The target is a bacterial DUF4258 domain-containing protein: MVRYIYLTNYIAKIIKKLYIDLVSPIDFKSTKLNRDEAKKLISKIMTFFPGNIYFSRHSIQELRNDSLSTIDALNLLKSHDSKIHDEGELINGSFRYRLETSNILLVVAFREDGKGLTVITAWDKRKRTGEKT

The starting nanobody, numbered sequentially along its chain, is: QVQLVESGGGSVQAGGSLRLSCAASGSTFSSLAFGWYRQAPGKQRELVAAIISGGSTWYADFVKGRFTISRDNAKNTVYLQMNSLKPEDTAVYYCKAADGENVFSLDGYGYWGQGTQVTVSS

In silico complex, binder last:
């Protein structure tokens, strides 16, 4: 009985691995997206996976320094007026994207499965442009 | 460590109202952010509304002004007032809490309650 159970489990692991290898989903963490693709993916995430937005400690601190909140960042992610500044930039094994309005900039990276994102940093461009005293 | 207990669920007719409560213990309540999530059978858990430690709120688009999240720091409790309920609002509703503002991720660090059932009949 134990030998049969081990063999059945071993075969199931092999079949699952073969299926996963045959279905090669895009790894959105390491695949470069252009501006339109990145904007569309953000829109899909905000529409279908709004519970998959992670804020780094650094991004929360930077928002607070500018008297902003994660709510302000979420509103920018949903905004039709926001634009991807550049195509993705590879940093430490993941592509990062700059999403901005005239007032706020976010740097984001997509989760591997494209169903979430991390806000890596954020700031109010008005408060940081042209160093004040 | 934070413990969360949801209550206030039940059965109502379409167009009715319910008020969900999430009582929190085990940490400084005022420093926590809270989110209400829901999960219908066969669907993924989805964010409904959130309130951060500063009191700012966020709502999913499907709420369309029908739900209101609030917090009472004196009672260590977060509420979800649900009005104009529809059958599609039928789900188990979960409270999530996190230090800081990270209640916008299912995979993120945080604490979950066990959930309360809301059933809306036509």

All structures and binding outcomes here are computational predictions, not measurements.

## Variant 1: positions 102 and 107

Would you expect N102M with D107Y to help this binder engage the target? No, the pair is predicted to hinder engagement severely. In CDR3, N102 lies against target Y54 and F55 and hydrogen-bonds to the F55 backbone, while D107 forms a salt bridge with target R111. The variant cannot be placed reliably. Methionine is a poor hydrogen bonder and tyrosine is uncharged, so either change could be responsible.

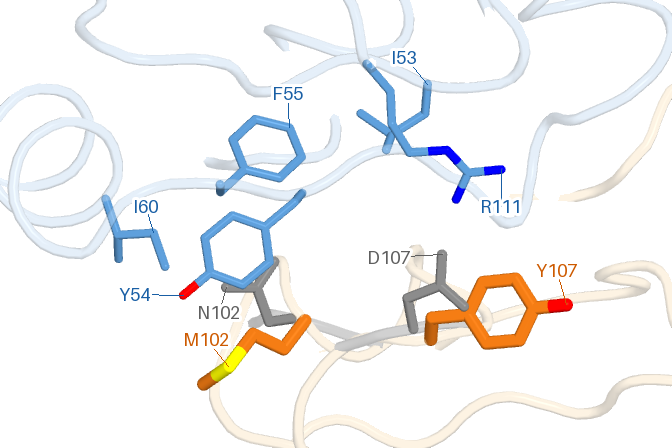
N102M and D107Y laid onto the earlier pose near target Y54, F55 and R111, with old side chains gray, new ones orange and target residues blue. In every panel, a dashed line is a polar contact in that particular model; some don't hold up in repeat predictions, and the text doesn't count them.

## Variant 2: position 100

True or false: G100K would boost the binder's affinity. False; predicted affinity drops sharply. G100 in CDR3 only grazes target R64, and with lysine the model finds no dependable pose. A positive charge beside arginine may be unwelcome, or the loop may need glycine's flexibility.

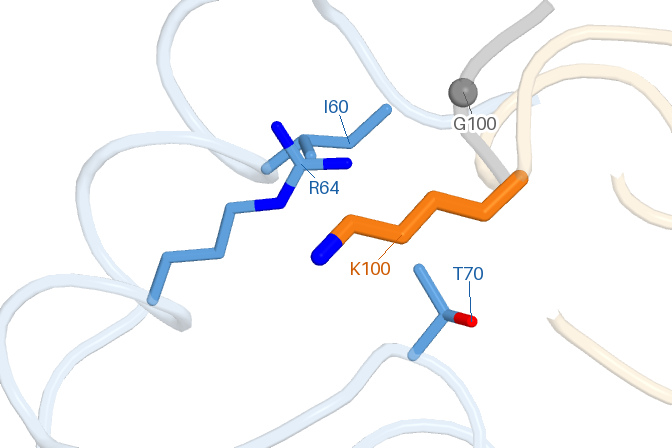
G100K laid onto the earlier pose near target I60, R64 and T70.

## Variant 3: position 58

Does W58F help, hurt or make no difference? It is predicted to hurt badly. W58 in CDR2 rests on a hydrophobic patch of target P50, I71 and L74. With phenylalanine the placement becomes uncertain, perhaps because the smaller ring cannot cover the patch in this setting.

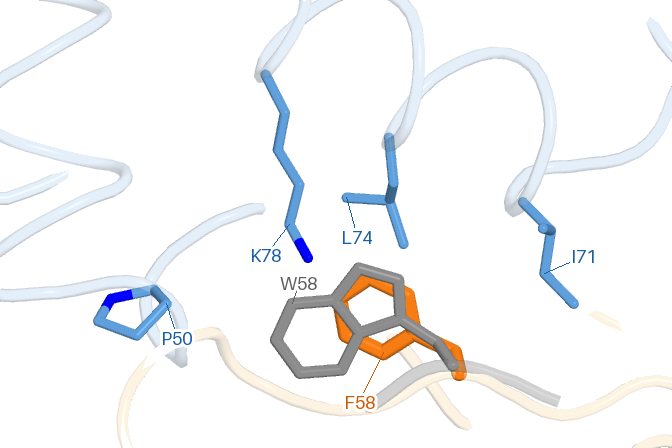
W58F with target P50, I71, L74 and K78.

## Variant 4: positions 107 and 108

Does D107G with G108S improve recognition of the target? No, predicted recognition worsens. The changes remove the charge that pairs with target R111 and add a side chain where G108 brushes target Y54. No clear pose emerges. The missing salt bridge is a plausible cause, though neither change is tested alone.

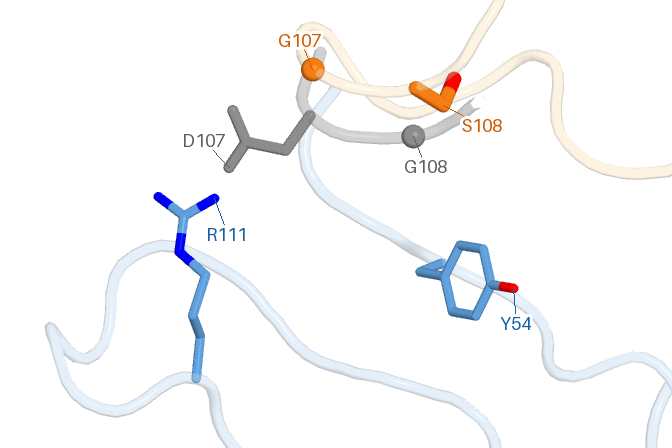
D107G and G108S with target Y54 and R111.

## Variant 5: position 106

Is the L106E variant's binding stronger or weaker? Stronger, by prediction. This CDR3 position hydrogen-bonds to target G51, backbone to backbone, with either side chain, so the contacts do not explain the gain. L106E enters the working design.

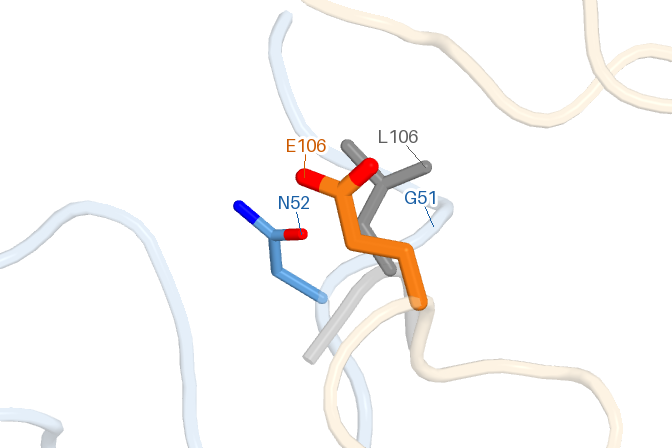
L106E with target G51 and N52.

## Variant 6: positions 101 and 105

Would you expect E101N with S105T to help engagement? No, the model predicts a large setback. In CDR3, E101 leans on target T70, while S105 touches target Y54 and pairs its backbone with target I53. The variant has no trustworthy placement. Shortening and neutralizing residue 101 could matter, as could branching residue 105 beside the target's strand.

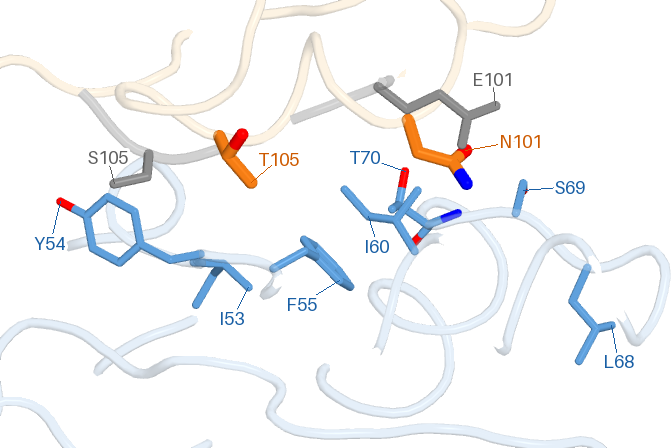
E101N and S105T with target I53, Y54, F55 and T70.

## Variant 7: positions 107 and 108

True or false: D107H with G108F would raise affinity. False; predicted affinity falls. F108 settles against target Y54, and binder S56 reaches target I71. However, H107 loses the R111 salt bridge, and binder Y37, N102 and F104 give up contacts with target G51, Y54 and N52, respectively. The added packing apparently cannot cover these losses.

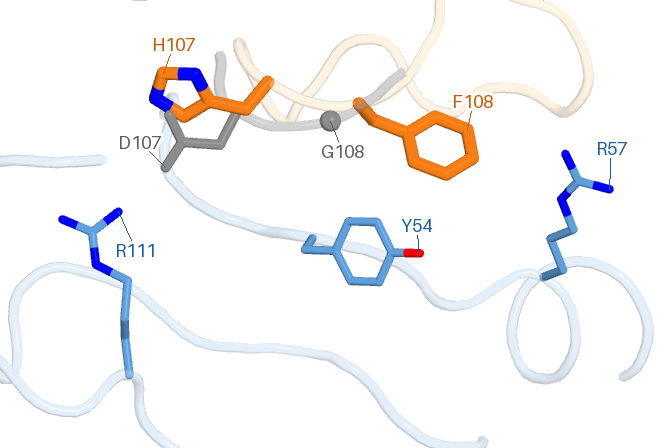
D107H and G108F with target Y54, R57 and R111.

## Variant 8: position 58

How does W58F rate with L106E in place: helpful, harmful or neutral? Very harmful, according to the model. Tryptophan still covers target P50, I71 and L74 in the working design, and phenylalanine again leaves the pose unresolved. The CDR3 change evidently does not compensate.

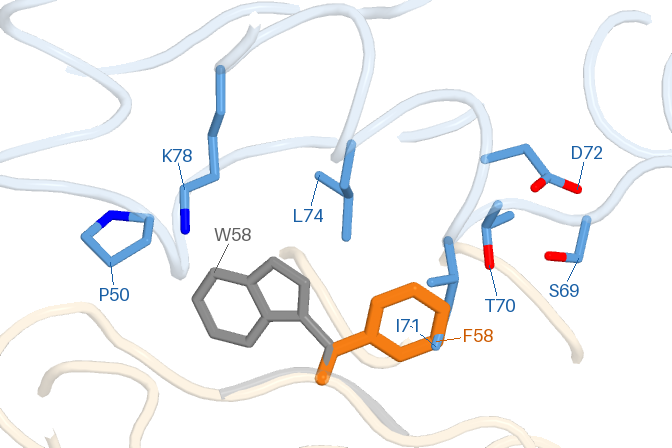
W58F laid onto the earlier pose near target P50, I71, L74 and K78.

## Variant 9: positions 52 and 58

Does I52S with W58F confer better recognition? Yes, predicted recognition improves greatly, and the pose shifts. S52 keeps isoleucine's contact with target I71. F58 leaves I71, retains P50 and L74, and reaches target M46 and K78. Binder A50 now meets target I71, binder S56 hydrogen-bonds to target D72, and the binder's T57 backbone bonds to target N75. Binder Y37 loses target G51, and N102 loses target Y54 and F55.

W58F alone fares poorly on this same background, so I52S makes the difference, perhaps by giving CDR2 room to settle differently. Whether serine would suffice alone is untested. Both changes join the working design.

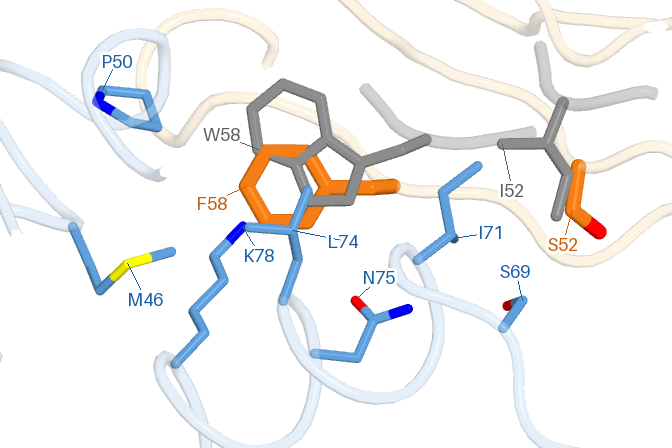
I52S and W58F with target M46, P50, I71, L74, N75 and K78.

## Variant 10: positions 56 and 109

Pick the word for binding with S56W and Y109H: stronger or weaker? Much weaker, as modelled. In CDR2, S56 hydrogen-bonds to target D72, whereas Y109 in CDR3 has no lasting target contact. The variant finds no convincing pose. Replacing a small hydroxyl with a bulky ring is the likelier cause, though Y109H could disturb its loop.

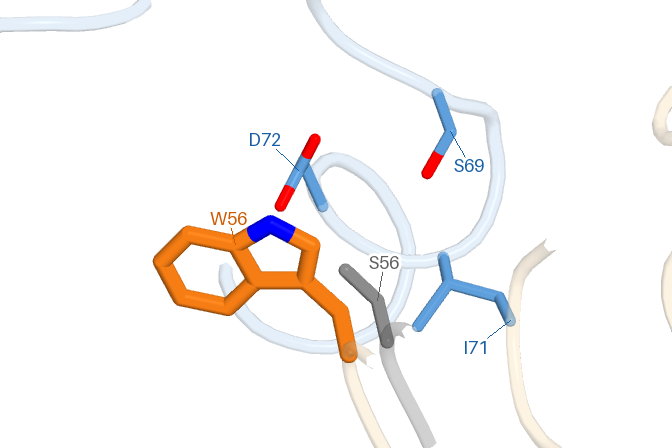
S56W with target S69, I71 and D72.

## Variant 11: positions 105 and 106

Would you expect S105D with E106S to help? No, predicted engagement suffers heavily. In the shifted pose, E106 pairs its backbone with target F55 and lies against target F55 and S56. S106 instead bonds to target G51 and N52, while residue 105 makes only glancing contacts before and after. The binder's A50 loses target I71, and its S56 loses target D72. CDR3 seems to slide back toward its earlier alignment, unsettling CDR2.

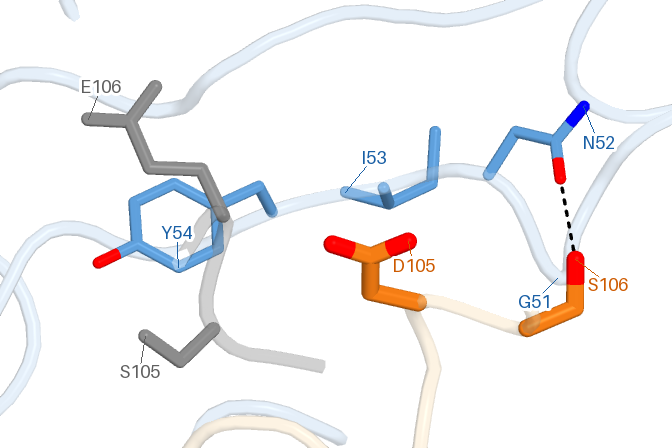
S105D and E106S, with the old binder laid onto the new pose, near target G51, N52, I53 and Y54.

## Variant 12: positions 56 and 107

True or false: S56D with D107Y would boost affinity. False; computed affinity goes far down. Binder D56 puts a negative charge beside target D72, where serine made a hydrogen bond. Y107 loses the salt bridge that D107 now makes with target R57. Binder E101 also loses its bond to target T70, and F104 and E106 their backbone pairing with target F55. Both electrostatic changes look unfavorable, but their shares cannot be separated.

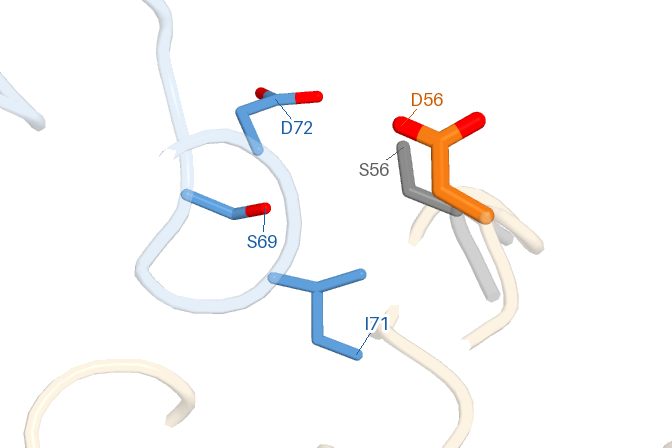
S56D with target S69, I71 and D72.

## Variant 13: positions 52 and 58

Do S52A and F58L together help, hurt or prove neutral? They are predicted to hurt greatly, leaving the binder's position unclear. Alanine removes a hydroxyl beside target I71, and leucine replaces the ring spanning target M46, P50, L74 and K78. Hydrophobicity alone may not be enough here.

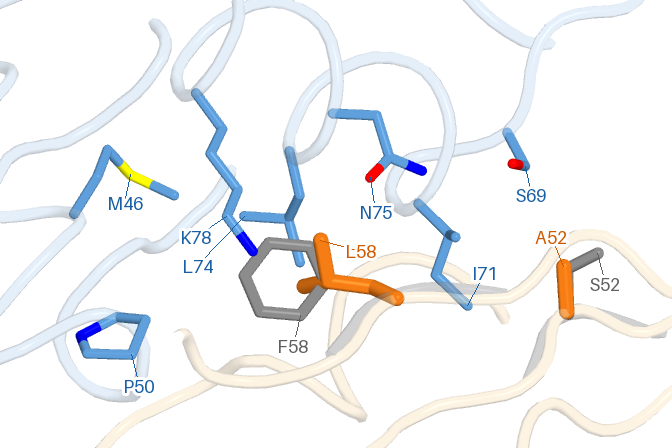
S52A and F58L laid onto the earlier pose near target M46, P50, I71, L74 and K78.

## Variant 14: positions 52 and 106

Does S52Q with E106F improve recognition? No, predicted recognition is far worse, with no reliable pose. Glutamine may crowd target I71 where serine fits, and a rigid ring may suit target F55 and S56 less well than flexible glutamate. Either could account for the result.

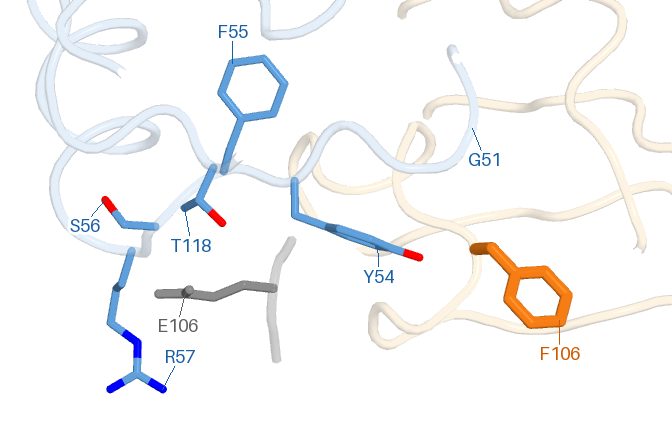
E106F laid onto the earlier pose near target Y54, F55, S56 and R57.

## Variant 15: positions 57 and 105

Is binding stronger or weaker with T57I and S105E? Neither; it is predicted to be about equal. Binder residue 57 keeps its bond to target N75, which uses the backbone. E105 gains packing on target I60 and a salt bridge with target R57, but D107 loses its own bridge to R57, and E106 loses packing on target F55 and S56. The exchanges appear to cancel, and neither change is kept.

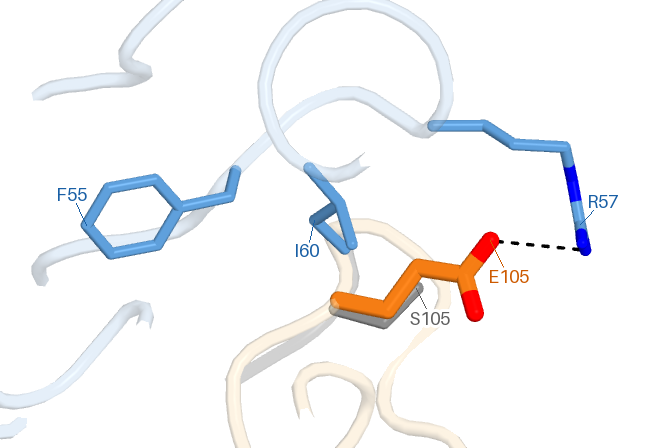
S105E with target F55, R57 and I60.

## Variant 16: positions 103 and 110

Would you expect V103F with G110S to help engagement? Yes, it should help, by the model's estimate. Both sit in CDR3: residue 103 only skims target T70 before and after, and residue 110 makes no steady contact. Elsewhere, E101 trades contacts with target S69 and T70 for a salt bridge with target R64, F104 gains T70, and framework D61 meets target T47. The benefit is probably indirect, through loop shape. Both changes are carried forward.

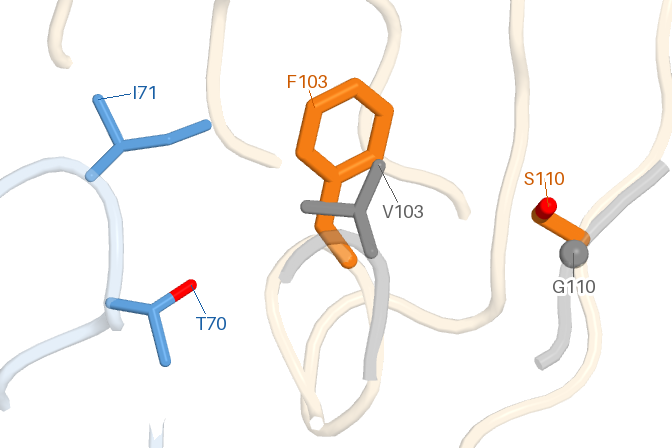
V103F and G110S with target T70 and I71.

## Variant 17: positions 51 and 106

True or false: I51L with E106K would raise affinity. False; predicted affinity stays about level. Binder residue 51 in CDR2 remains marginal to target I71. K106 loses packing on target F55 and S56 but keeps Y54 and the backbone bond to F55. Tolerance of this reversal suggests that negative charge is not essential at 106. The working design is unchanged.

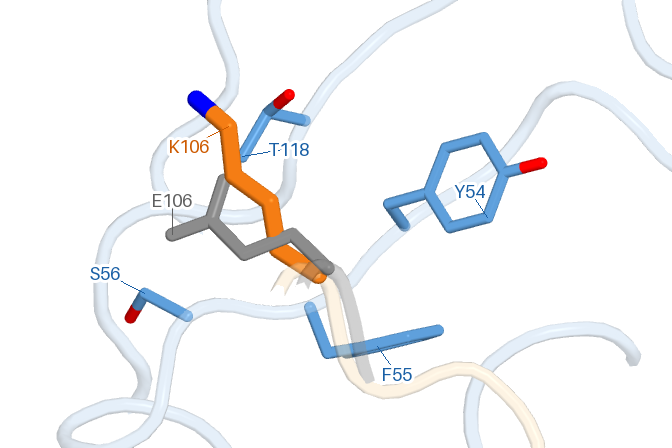
E106K with target Y54, F55 and S56.

## Variant 18: positions 101 and 107

Rate E101V with D107F: helpful, harmful or neutral? Strongly harmful, by prediction. V101 gives up the salt bridge with target R64, though it packs on target I60 and R64 and bonds to T70 through its backbone. F107 covers target S56, R57 and I60, where aspartate only grazed R57. Binder F58 and F103 gain contacts too, but F58 loses target P50, and framework L47 loses both P50 and G51. The new packing seems not to repay the lost charge pair and anchoring.

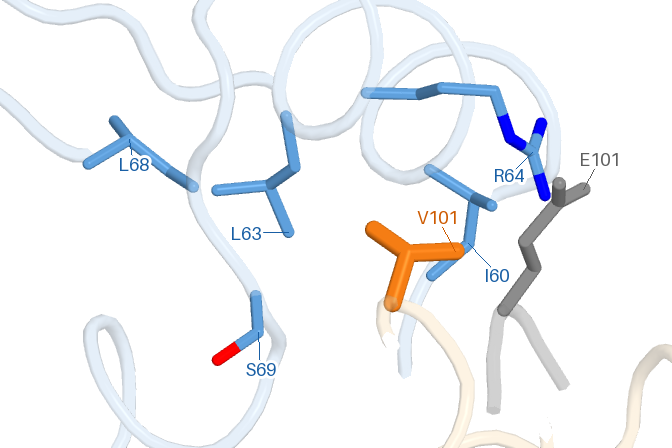
E101V with target I60, L63 and R64.

## What the target wants

The best design is variant 16, which carries I52S, W58F, V103F, L106E and G110S and is predicted to bind far better than the start: QVQLVESGGGSVQAGGSLRLSCAASGSTFSSLAFGWYRQAPGKQRELVAAISSGGSTFYADFVKGRFTISRDNAKNTVYLQMNSLKPEDTAVYYCKAADGENFFSEDGYSYWGQGTQVTVSS

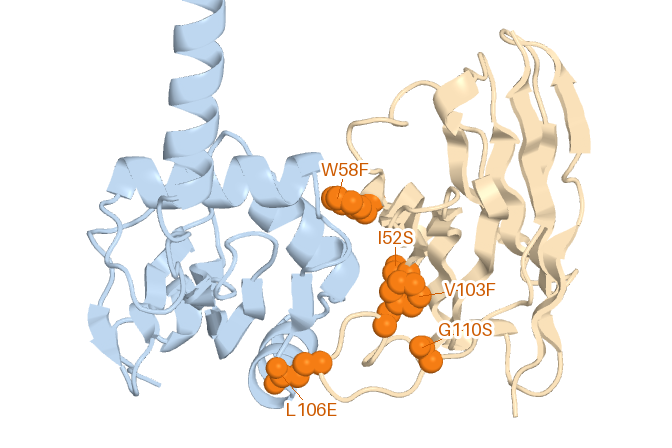
The final complex, with the target pale blue, the binder pale orange and side chains that differ from the start as orange spheres.

The predictions favor a hydrophobic center. Binder F58 covers target M46, P50, L74 and K78, and binder F104 covers target F55, T70, I71 and L74. Binder L47 adds target P50 and G51, while small A50 and S52 fit against target I71. F58 is favored only alongside S52.

Around this center, the model favors a small hydrogen-bond donor at binder 56 for target D72, and acidic residues at binder 61 and 101 for target K78 and R64. Backbone bonds link binder 57 and 59 to target N75 and K78, and binder 104 and 106 to target F55. A long, flexible side chain, glutamate or lysine, appears suitable at 106.

The predictions argue against lysine at binder 100, bulk or negative charge at 56, and replacing S52, F58, E101 or D107. Most of these warnings come from paired changes, so the blame on any one residue is tentative. Extra packing is not favored when it comes at the cost of established anchors.